Engineer: How does a binder grip a site that mixes glycine-rich loops, which offer mostly backbone, with greasy and charged side chains? The target is the sorbitol-specific IIB N-terminal component of the PTS system, and the binder is a nanobody, numbered sequentially along its chain.

Target: MAFNKVKIVKGSGGWGGPLIIEPTEKKNKVVYVTGGAKPETAVKIAELTGCELIDGFSQGVKDDEIACVIINCGGTLRCGIYPQKKIPTINIMKTGKSGPLAMFIKEDIYVSGVKPTNVEQL

Starting nanobody: QLQLVESGGGLVQAGGSMRLSCAASGFTEYNLAGWHRQAPGKQRELVAKILLDETYYDDSVKGRFTISRDNTKNTVYLQMNSLKVEDTAVYYCAANDHSEGEIKLYWGQGTQVTVSS

Here is the predicted structure of the unmutated complex.
């Protein structure tokens, strides 16, 4: 088995979680959709899980291949896009249940304020 | 209908400047957008991206290129200064969309930028 589980807890001032990410041969991609540099949190999750790390701006990815998505969202509709799709969502910003899609942001699908130190291999 | 249309490419001397434009019909500031380039015989490479007020630049263009967005015109710009021969490539505008079932990346047709010495 090439994959490991990770537990992701909220960072200081964050919201939601904990999330357990359980990759499989099918759900084996860690995707980041951010406007900045490759997030250290996304790197850490991919390293610990054994998932392929994908920049969502360099290639498309089918939802059923995604183990989790990393975002950098301050309270816009983007905070709830992946929770609405029931994809585990890790927000680097501390933003809680906020934005036009807040009704889809729940503690069992979304966790925020996440730094590399908040990711633990199980 | 989602569309990306580039303009502004052409021939320029090294040290010169050029601005590329991408009309991004059907996309907003909440969509990740930006530019890739492909030099002859090479893989397509990320140049710059923008999401709201976040920007990213490849190290080879940092300090010389500036990406910006005019949301009133749904247009993304790439201002290219201090151009070098190695910047010669086809430049592609791209944007993602969060369609049902996938994270999907849309591409423009490409515009040639040629930097002569």
């Amino acid at each position: 088995m090439a994959f490991n589980k990770v537990k992701i807890v909220k960072g200081s001032g964050g919201w939601g979680g904990p999330l357990i990410i359980e990759p499989t041969e099918k759900k084996n991609k860690v995707v980041y959709v951010t406007g900045g540099a490759k997030p250290e949190t996304a790197v850490k999750i991919a390293e610990l899980t054994g998932c392929e790390l994908i920049d969502g701006f360099s290639q498309g990815v089918k939802d059923d291949e995604i183990a989790c998505v990393i975002i950098n969202c301050g309270g816009t509709l983007r905070c709830g896009i992946y929770p609405q799709k029931k994809i585990p969502t890790i927000n680097i910003m501390k933003t809680g249940k906020s934005g036009p899609l807040a009704m889809f942001i729940k503690e069992d699908i979304y966790v925020s304020g996440v730094k590399p130190t908040n990711v633990e291999q199980l | 209908q989602l569309q990306l249309v580039e303009s502004g490419g052409g021939l320029v001397q090294a040290g010169g400047s050029m601005r590329l434009s991408c009309a991004a019909s059907g996309f907003t500031e909440y969509n990740l957008a930006g530019w890739h380039r492909q030099a002859p015989g090479k893989q397509r490479e990320l140049v710059a991206k923008i999401l709201l007020d976040e920007t990213y630049y490849d190290d080879s263009v940092k300090g010389r290129f500036t990406i910006s967005r005019d949301n009133t015109k749904n247009t993304v710009y790439l201002q290219m200064n201090s151009l070098k021969v190695e910047d010669t490539a086809v430049y592609y505008c791209a944007a993602n969309d969060h369609s049902e079932g996938e994270i999907k990346l849309y591409w423009g047709q490409g515009t040639q930028v040629t930097v002569s010495s």

Analyst: All structures and outcomes here are computed predictions, assessed at the interface rather than measured.

Engineer: In the binder's CDR3, Ala94 rests against target Phe57. What does Ala94→Lys do?

Analyst: The modelled interface improves, and the edit is kept. Lysine still touches Phe57 and also hydrogen-bonds to its backbone, a likely benefit of its reach.

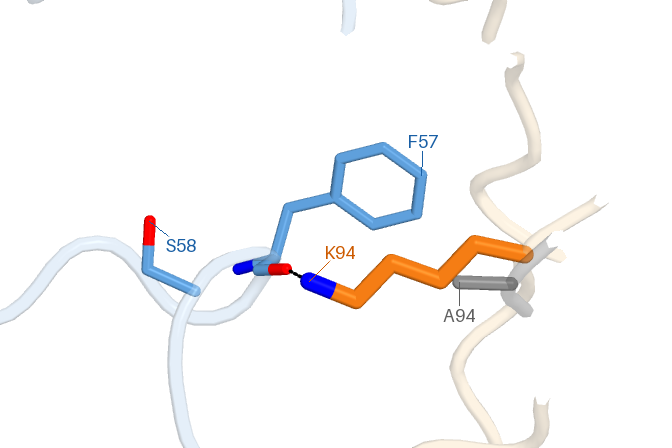
Ala94→Lys beside target Phe57 and Ser58, with the old side chain gray, the new one orange and target residues blue. The close-ups each come from a single predicted structure, whose polar contacts are dashed; the text follows the consensus of the predictions, so the two can differ.

Engineer: In CDR1, Tyr30 touches target Leu77 and Arg78, its backbone bonding to the latter. What about Tyr30→Asp?

Analyst: It ranks about level with the best design so far and is not kept. Aspartate touches both residues without the hydrogen bond, so the ring seems dispensable.

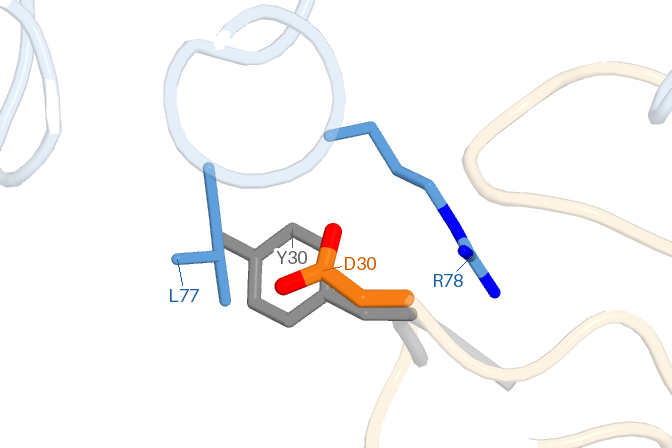
Tyr30→Asp beside target Leu77 and Arg78.

Engineer: And Ser99→Glu, Glu100→Asp and Ile103→Phe? Only Ile103 has a steady contact, pairing backbones with target Val61.

Analyst: The variant ranks far worse. Phe103 keeps that pairing and meets target Val33, Ile66 and Tyr82, while binder Asn96 loses its bond to target Gly56. The ring may displace the loop, though the edits cannot be separated.

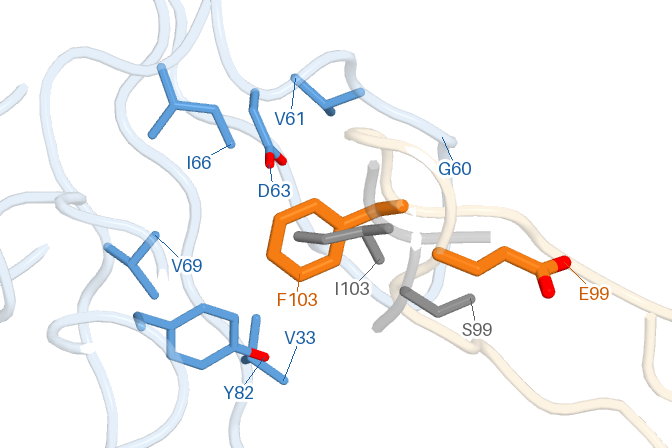
Ile103→Phe and Ser99→Glu near target Val33, Val61, Ile66 and Tyr82.

Engineer: Binder Glu54 hydrogen-bonds to target Gly35, Gly36 and Asn72, binder Asn96 bonds to target Gly56, and binder His98 touches target Tyr82 and Lys85. How do Glu54→Asp, Asn96→His and His98→Met fare?

Analyst: They are computed to be highly unfavorable. No reliable binding arrangement emerges, so it is only a guess that the shorter aspartate falls short of its partners.

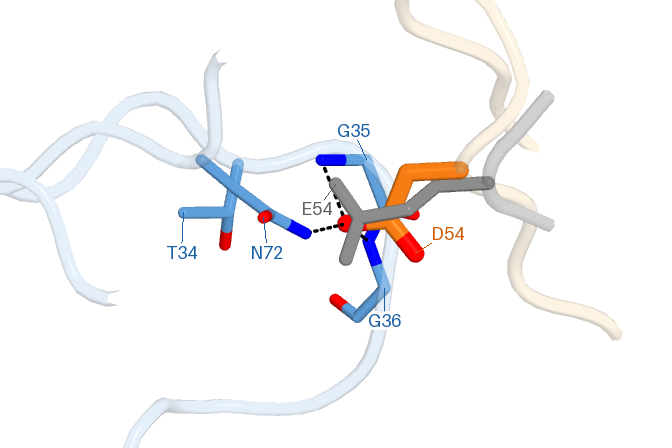
Glu54→Asp with target Gly35, Gly36 and Asn72.

Engineer: What of Tyr30→Arg with Gly34→Ile? The tyrosine lies against target Leu77 and Arg78, and the glycine grazes target Phe57.

Analyst: This ranks far worse, and the binder cannot be placed with confidence. Repulsion from target Arg78 or crowding near Phe57 could be responsible.

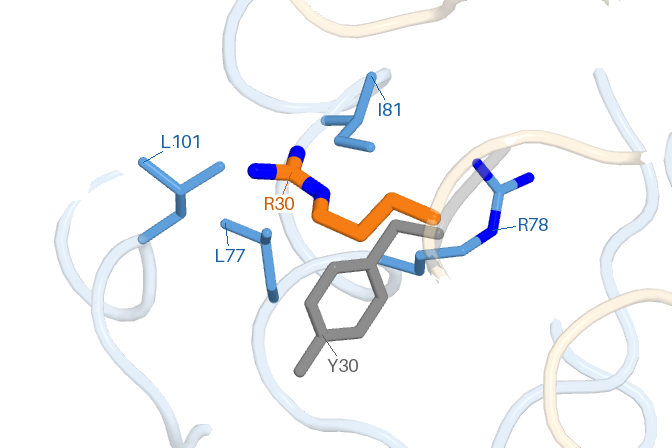
Tyr30→Arg, laid onto the earlier design's pose, near target Leu77, Arg78 and Ile81.

Engineer: Suppose that same tyrosine changes by Tyr30→Trp, alongside Tyr56→Lys. In CDR2, Tyr56 covers target Gly36 and Ala37 and pairs backbones with Gly35.

Analyst: The modelled interface deteriorates. Trp30 finds no stable partner, and Lys56 keeps the glycine contacts but loses target Ala37. Either loss could matter.

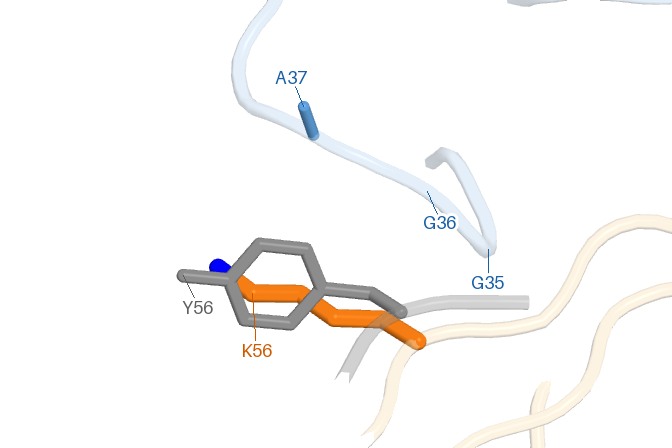
Tyr56→Lys beside target Gly35, Gly36 and Ala37.

Engineer: Binder Leu52 has no lasting contact, while binder Leu105 lies across target Phe57, Ser58 and Gln59. What follows from Leu52→Trp and Leu105→Val?

Analyst: They are predicted to diminish binding greatly. Trp52 reaches target Arg78, but Val105 retains only target Gln59, probably being too short to span that loop.

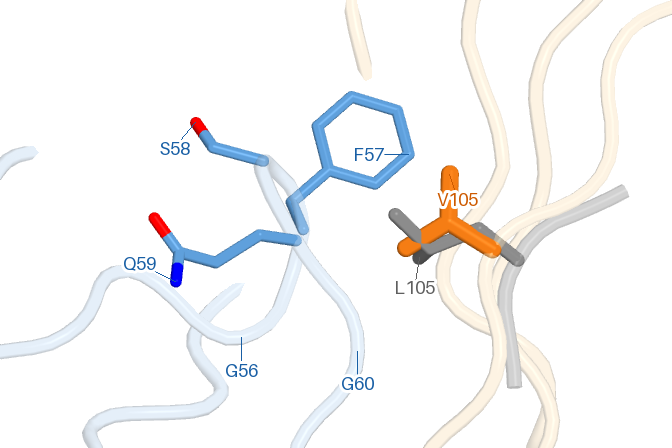
Leu105→Val beside target Phe57, Ser58 and Gln59.

Engineer: And Tyr30→Gln with Glu54→Ile, changing the ring beside target Arg78 and the acid bonded to target Gly35, Gly36 and Asn72?

Analyst: The pair ranks far worse, with no dependable placement. Isoleucine's side chain cannot hydrogen-bond as glutamate's does, which plausibly contributes.

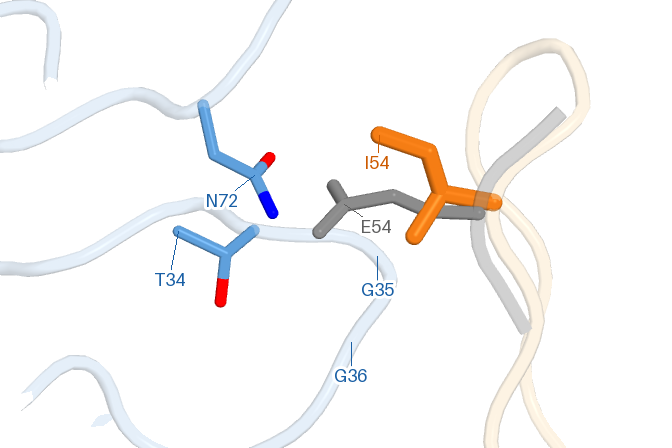
Glu54→Ile with target Gly35, Gly36 and Asn72.

Engineer: What does Leu52→Asp do alone, given that the leucine lacks a steady partner?

Analyst: The ranking hardly moves, so leucine stays. Aspartate forms a salt bridge with target Arg78, perhaps only repaying the cost of shedding water.

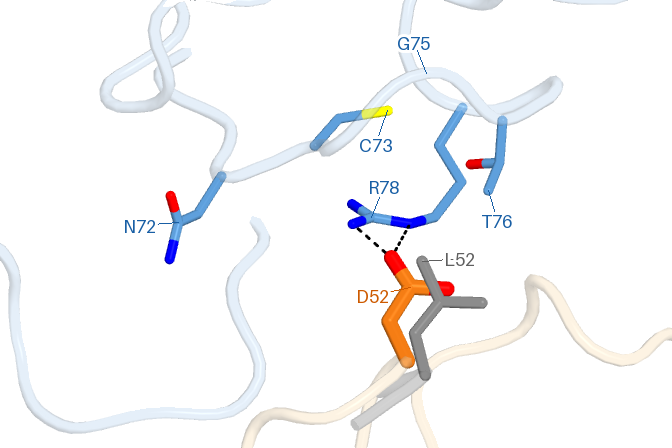
Leu52→Asp near target Thr76 and Arg78.

Engineer: What if Leu52→Asp comes with Leu32→Ile and Ser99→Arg? Of the old residues, only Leu32 makes steady contact, with target Thr34 and Phe57.

Analyst: That is computed to be favorable, and all three carry forward. Ile32 adds target Val33, Asp52 bridges to target Arg78, and Arg99 has no settled partner. Binder Lys49 also trades a bond to target Thr34 for a salt bridge with target Asp55. Isoleucine's branching may fit better, but this variant does not isolate it.

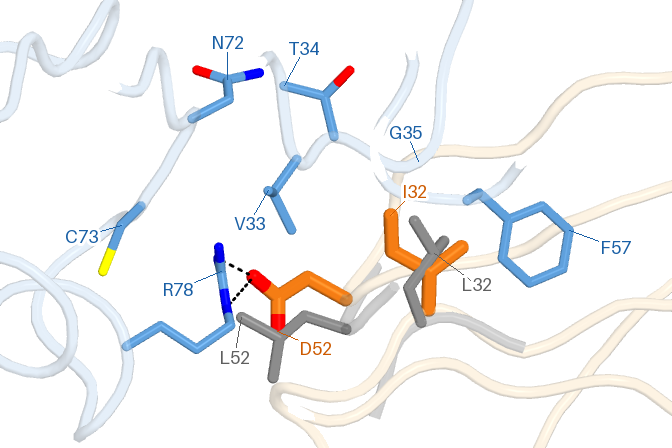
Leu32→Ile and Leu52→Asp with target Val33, Thr34, Phe57 and Arg78.

Engineer: Binder Glu29 brushes target Arg78, and binder Tyr30 now touches target Leu77, Arg78 and Ile81. How about Glu29→Gln with Tyr30→Asp?

Analyst: The pair is predicted to boost binding and is kept. Gln29 stays peripheral, while Asp30 bonds to target Thr76 and the Arg78 backbone and forms a salt bridge with that arginine. Charge pairing may help, but Tyr30→Asp alone is neutral in the earlier design, so Gln29 or the changed surroundings probably matter.

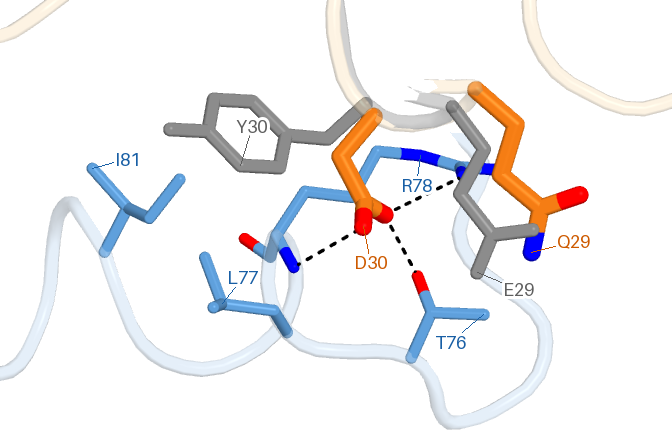
Tyr30→Asp and Glu29→Gln near target Thr76, Leu77 and Arg78.

Engineer: And Tyr56→Trp with His98→Asp? The tyrosine covers target Gly36 and Ala37; the histidine touches target Ile81, its backbone bonding to target Lys85.

Analyst: This ranks better and becomes the best design so far. Trp56 keeps that cover and pairs backbones with target Gly35. Asp98 keeps the backbone bond, hydrogen-bonds to target Tyr82 and gains a salt bridge to target Arg78 as binder Asp30 loses its own. Both a broad ring over flat backbone and an acid near basic residues plausibly help.

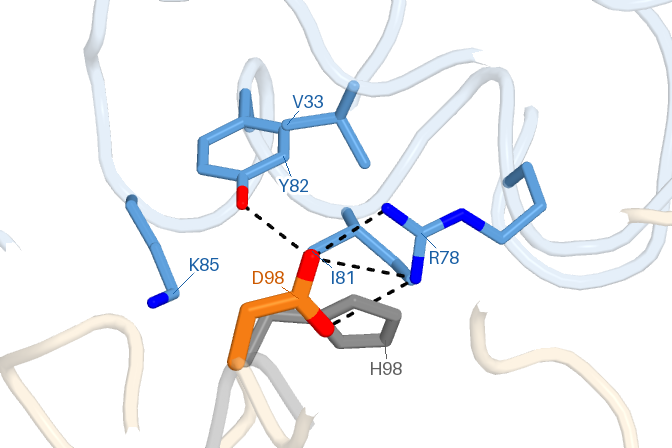
His98→Asp among target Arg78, Ile81, Tyr82 and Lys85.

Engineer: Binder Asp52 now bonds to target Thr76, binder Lys94 bonds to target Phe57, and binder Asn96 skims target Val33, Gly56 and Phe57. What about Asp52→Leu, Lys94→Ala and Asn96→Gln?

Analyst: Predicted binding is essentially unchanged, and none is adopted. Both bonds disappear, but Gln96 bonds to target Gly56's backbone and binder His36 to target Phe57's, possibly compensating.

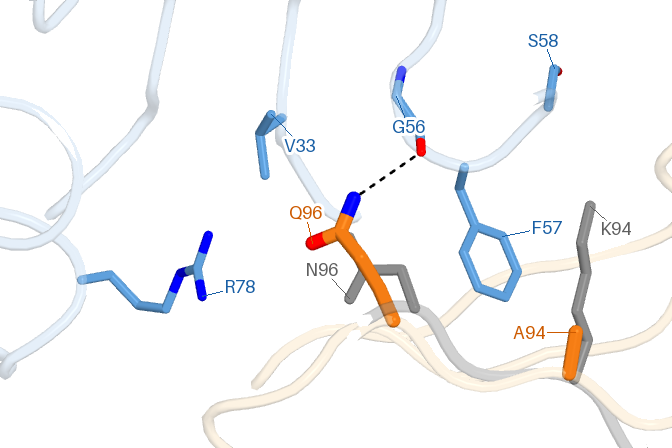
Asn96→Gln and Lys94→Ala near target Val33, Gly56 and Phe57.

Engineer: How do Asp30→Glu, Asp98→Thr and Leu105→Gly fare? On the target, the first touches Leu77 and Arg78, the second Arg78, Tyr82 and Lys85, and the third Phe57 through Gln59.

Analyst: The modelled interface deteriorates sharply. Glu30 loses its backbone bond, Thr98 holds only target Lys85, and Gly105 has no steady contact. Losing the salt bridge and the leucine's nonpolar cover may both count.

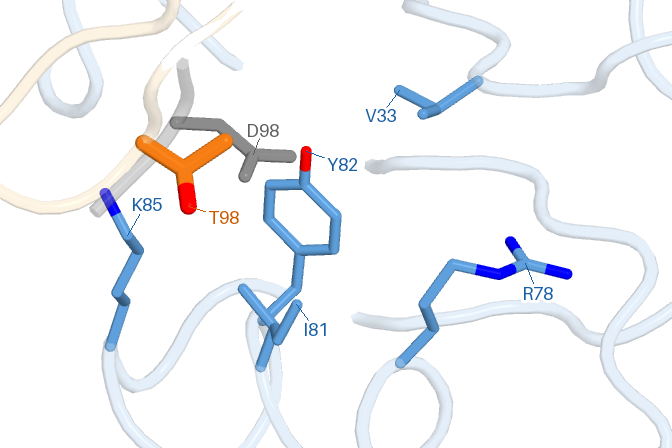
Asp98→Thr near target Arg78, Tyr82 and Lys85.

Engineer: What about Glu54→Ala alone, at the acid bonded to target Asn72 and the Gly35 and Gly36 backbone?

Analyst: It ranks worse. Alanine merely touches Gly35, suggesting that glutamate's reach and hydrogen bonds are what suit this loop.

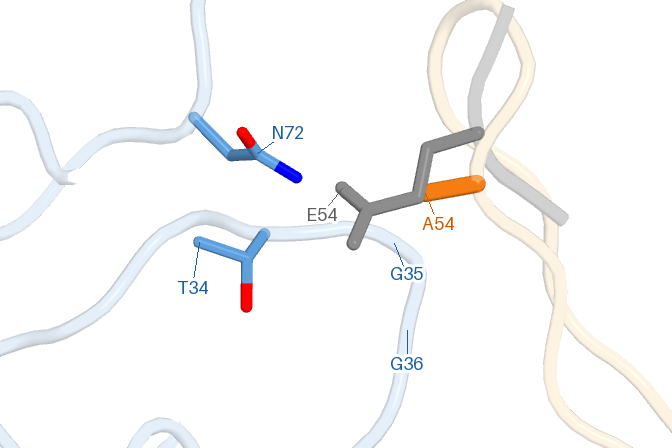
Glu54→Ala with target Gly35, Gly36 and Asn72.

Engineer: Binder Ile103 touches target Gly56 and pairs backbones with target Val61. What does Ile103→Ser do?

Analyst: It is predicted to diminish binding substantially. Serine only grazes target Val61, Asp63 and Lys85, and the pairing is gone. Nonpolar bulk probably holds this backbone in position.

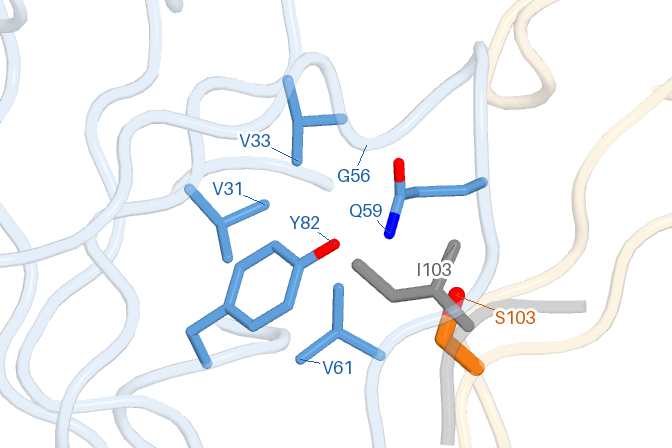
Ile103→Ser near target Gly56, Val61 and Tyr82.

Engineer: And Leu51→Tyr, where the leucine nestles against target Val33, Thr34 and Arg78?

Analyst: It is computed to be strongly unfavorable. Tyrosine keeps Arg78 and bonds to target Thr76, but leaves Val33 and Thr34, while binder Asp52 loses its hold on that threonine. The ring seems too large for leucine's niche.

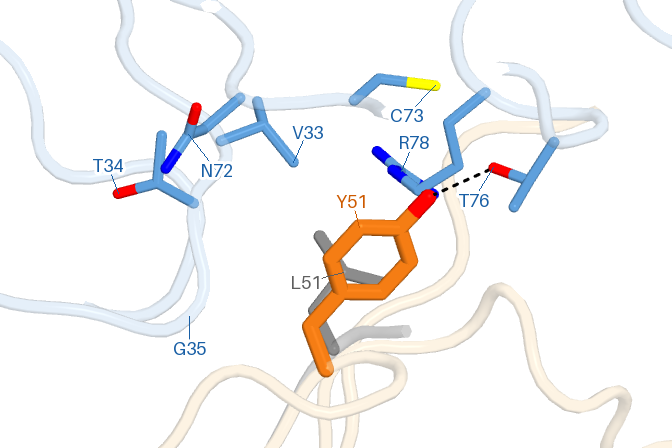
Leu51→Tyr among target Val33, Thr34, Thr76 and Arg78.

Engineer: Binder Ile32 sits against target Val33 and Phe57. What happens with Ile32→Leu?

Analyst: The variant ranks far worse. Leucine keeps Phe57 but exchanges Val33 for target Thr34. Branch position apparently matters, though that small shift hardly explains so large a drop.

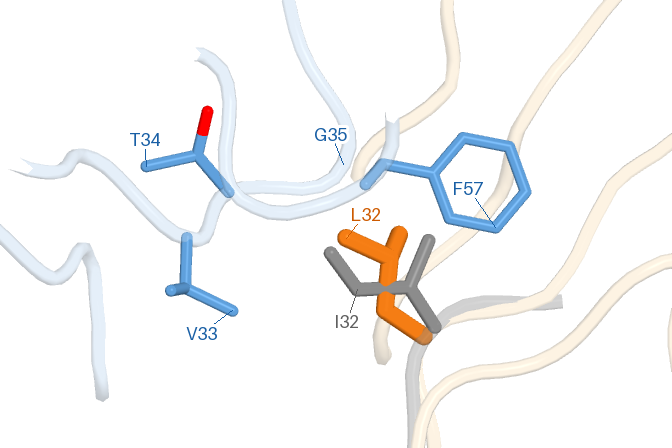
Ile32→Leu beside target Val33, Thr34 and Phe57.

Engineer: Which design is best overall?

Analyst: The one carrying Glu29→Gln, Tyr30→Asp, Leu32→Ile, Leu52→Asp, Tyr56→Trp, Ala94→Lys, His98→Asp and Ser99→Arg. It ranks far better than the start, with a confidently predicted interface.

Its sequence: QLQLVESGGGLVQAGGSMRLSCAASGFTQDNIAGWHRQAPGKQRELVAKILDDETWYDDSVKGRFTISRDNTKNTVYLQMNSLKVEDTAVYYCKANDDREGEIKLYWGQGTQVTVSS

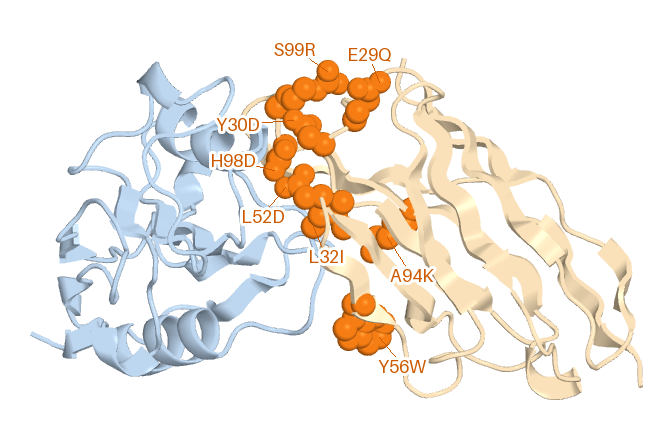
The final complex, with the target pale blue, the binder pale orange and side chains that differ from the start as orange spheres.

Engineer: So what does this target want from a binder?

Analyst: The predictions favor closely fitted aliphatic side chains: Ile32 against target Val33 and Phe57, Leu51 against target Val33 and Thr34, and Ile103 where the backbone pairs with target Val61. They also favor Glu54, a long acid that reaches the target's glycine loop and Asn72. Single edits support each of these.

Combined edits suggest, less firmly, leucine at binder position 105, an aromatic at 56, and aspartates at 30 and 98 near target Arg78. Binder Lys94 helps in the model but appears replaceable alongside other changes, and position 52 accepts leucine or aspartate.

The predictions disfavor leucine at 32, a bulky ring at 51, a small polar residue at 103 and removal of the acid at 54, and probably also a shorter side chain at 105. A new salt bridge or hydrogen bond does not guarantee a predicted gain, especially when nonpolar fit is lost to make it.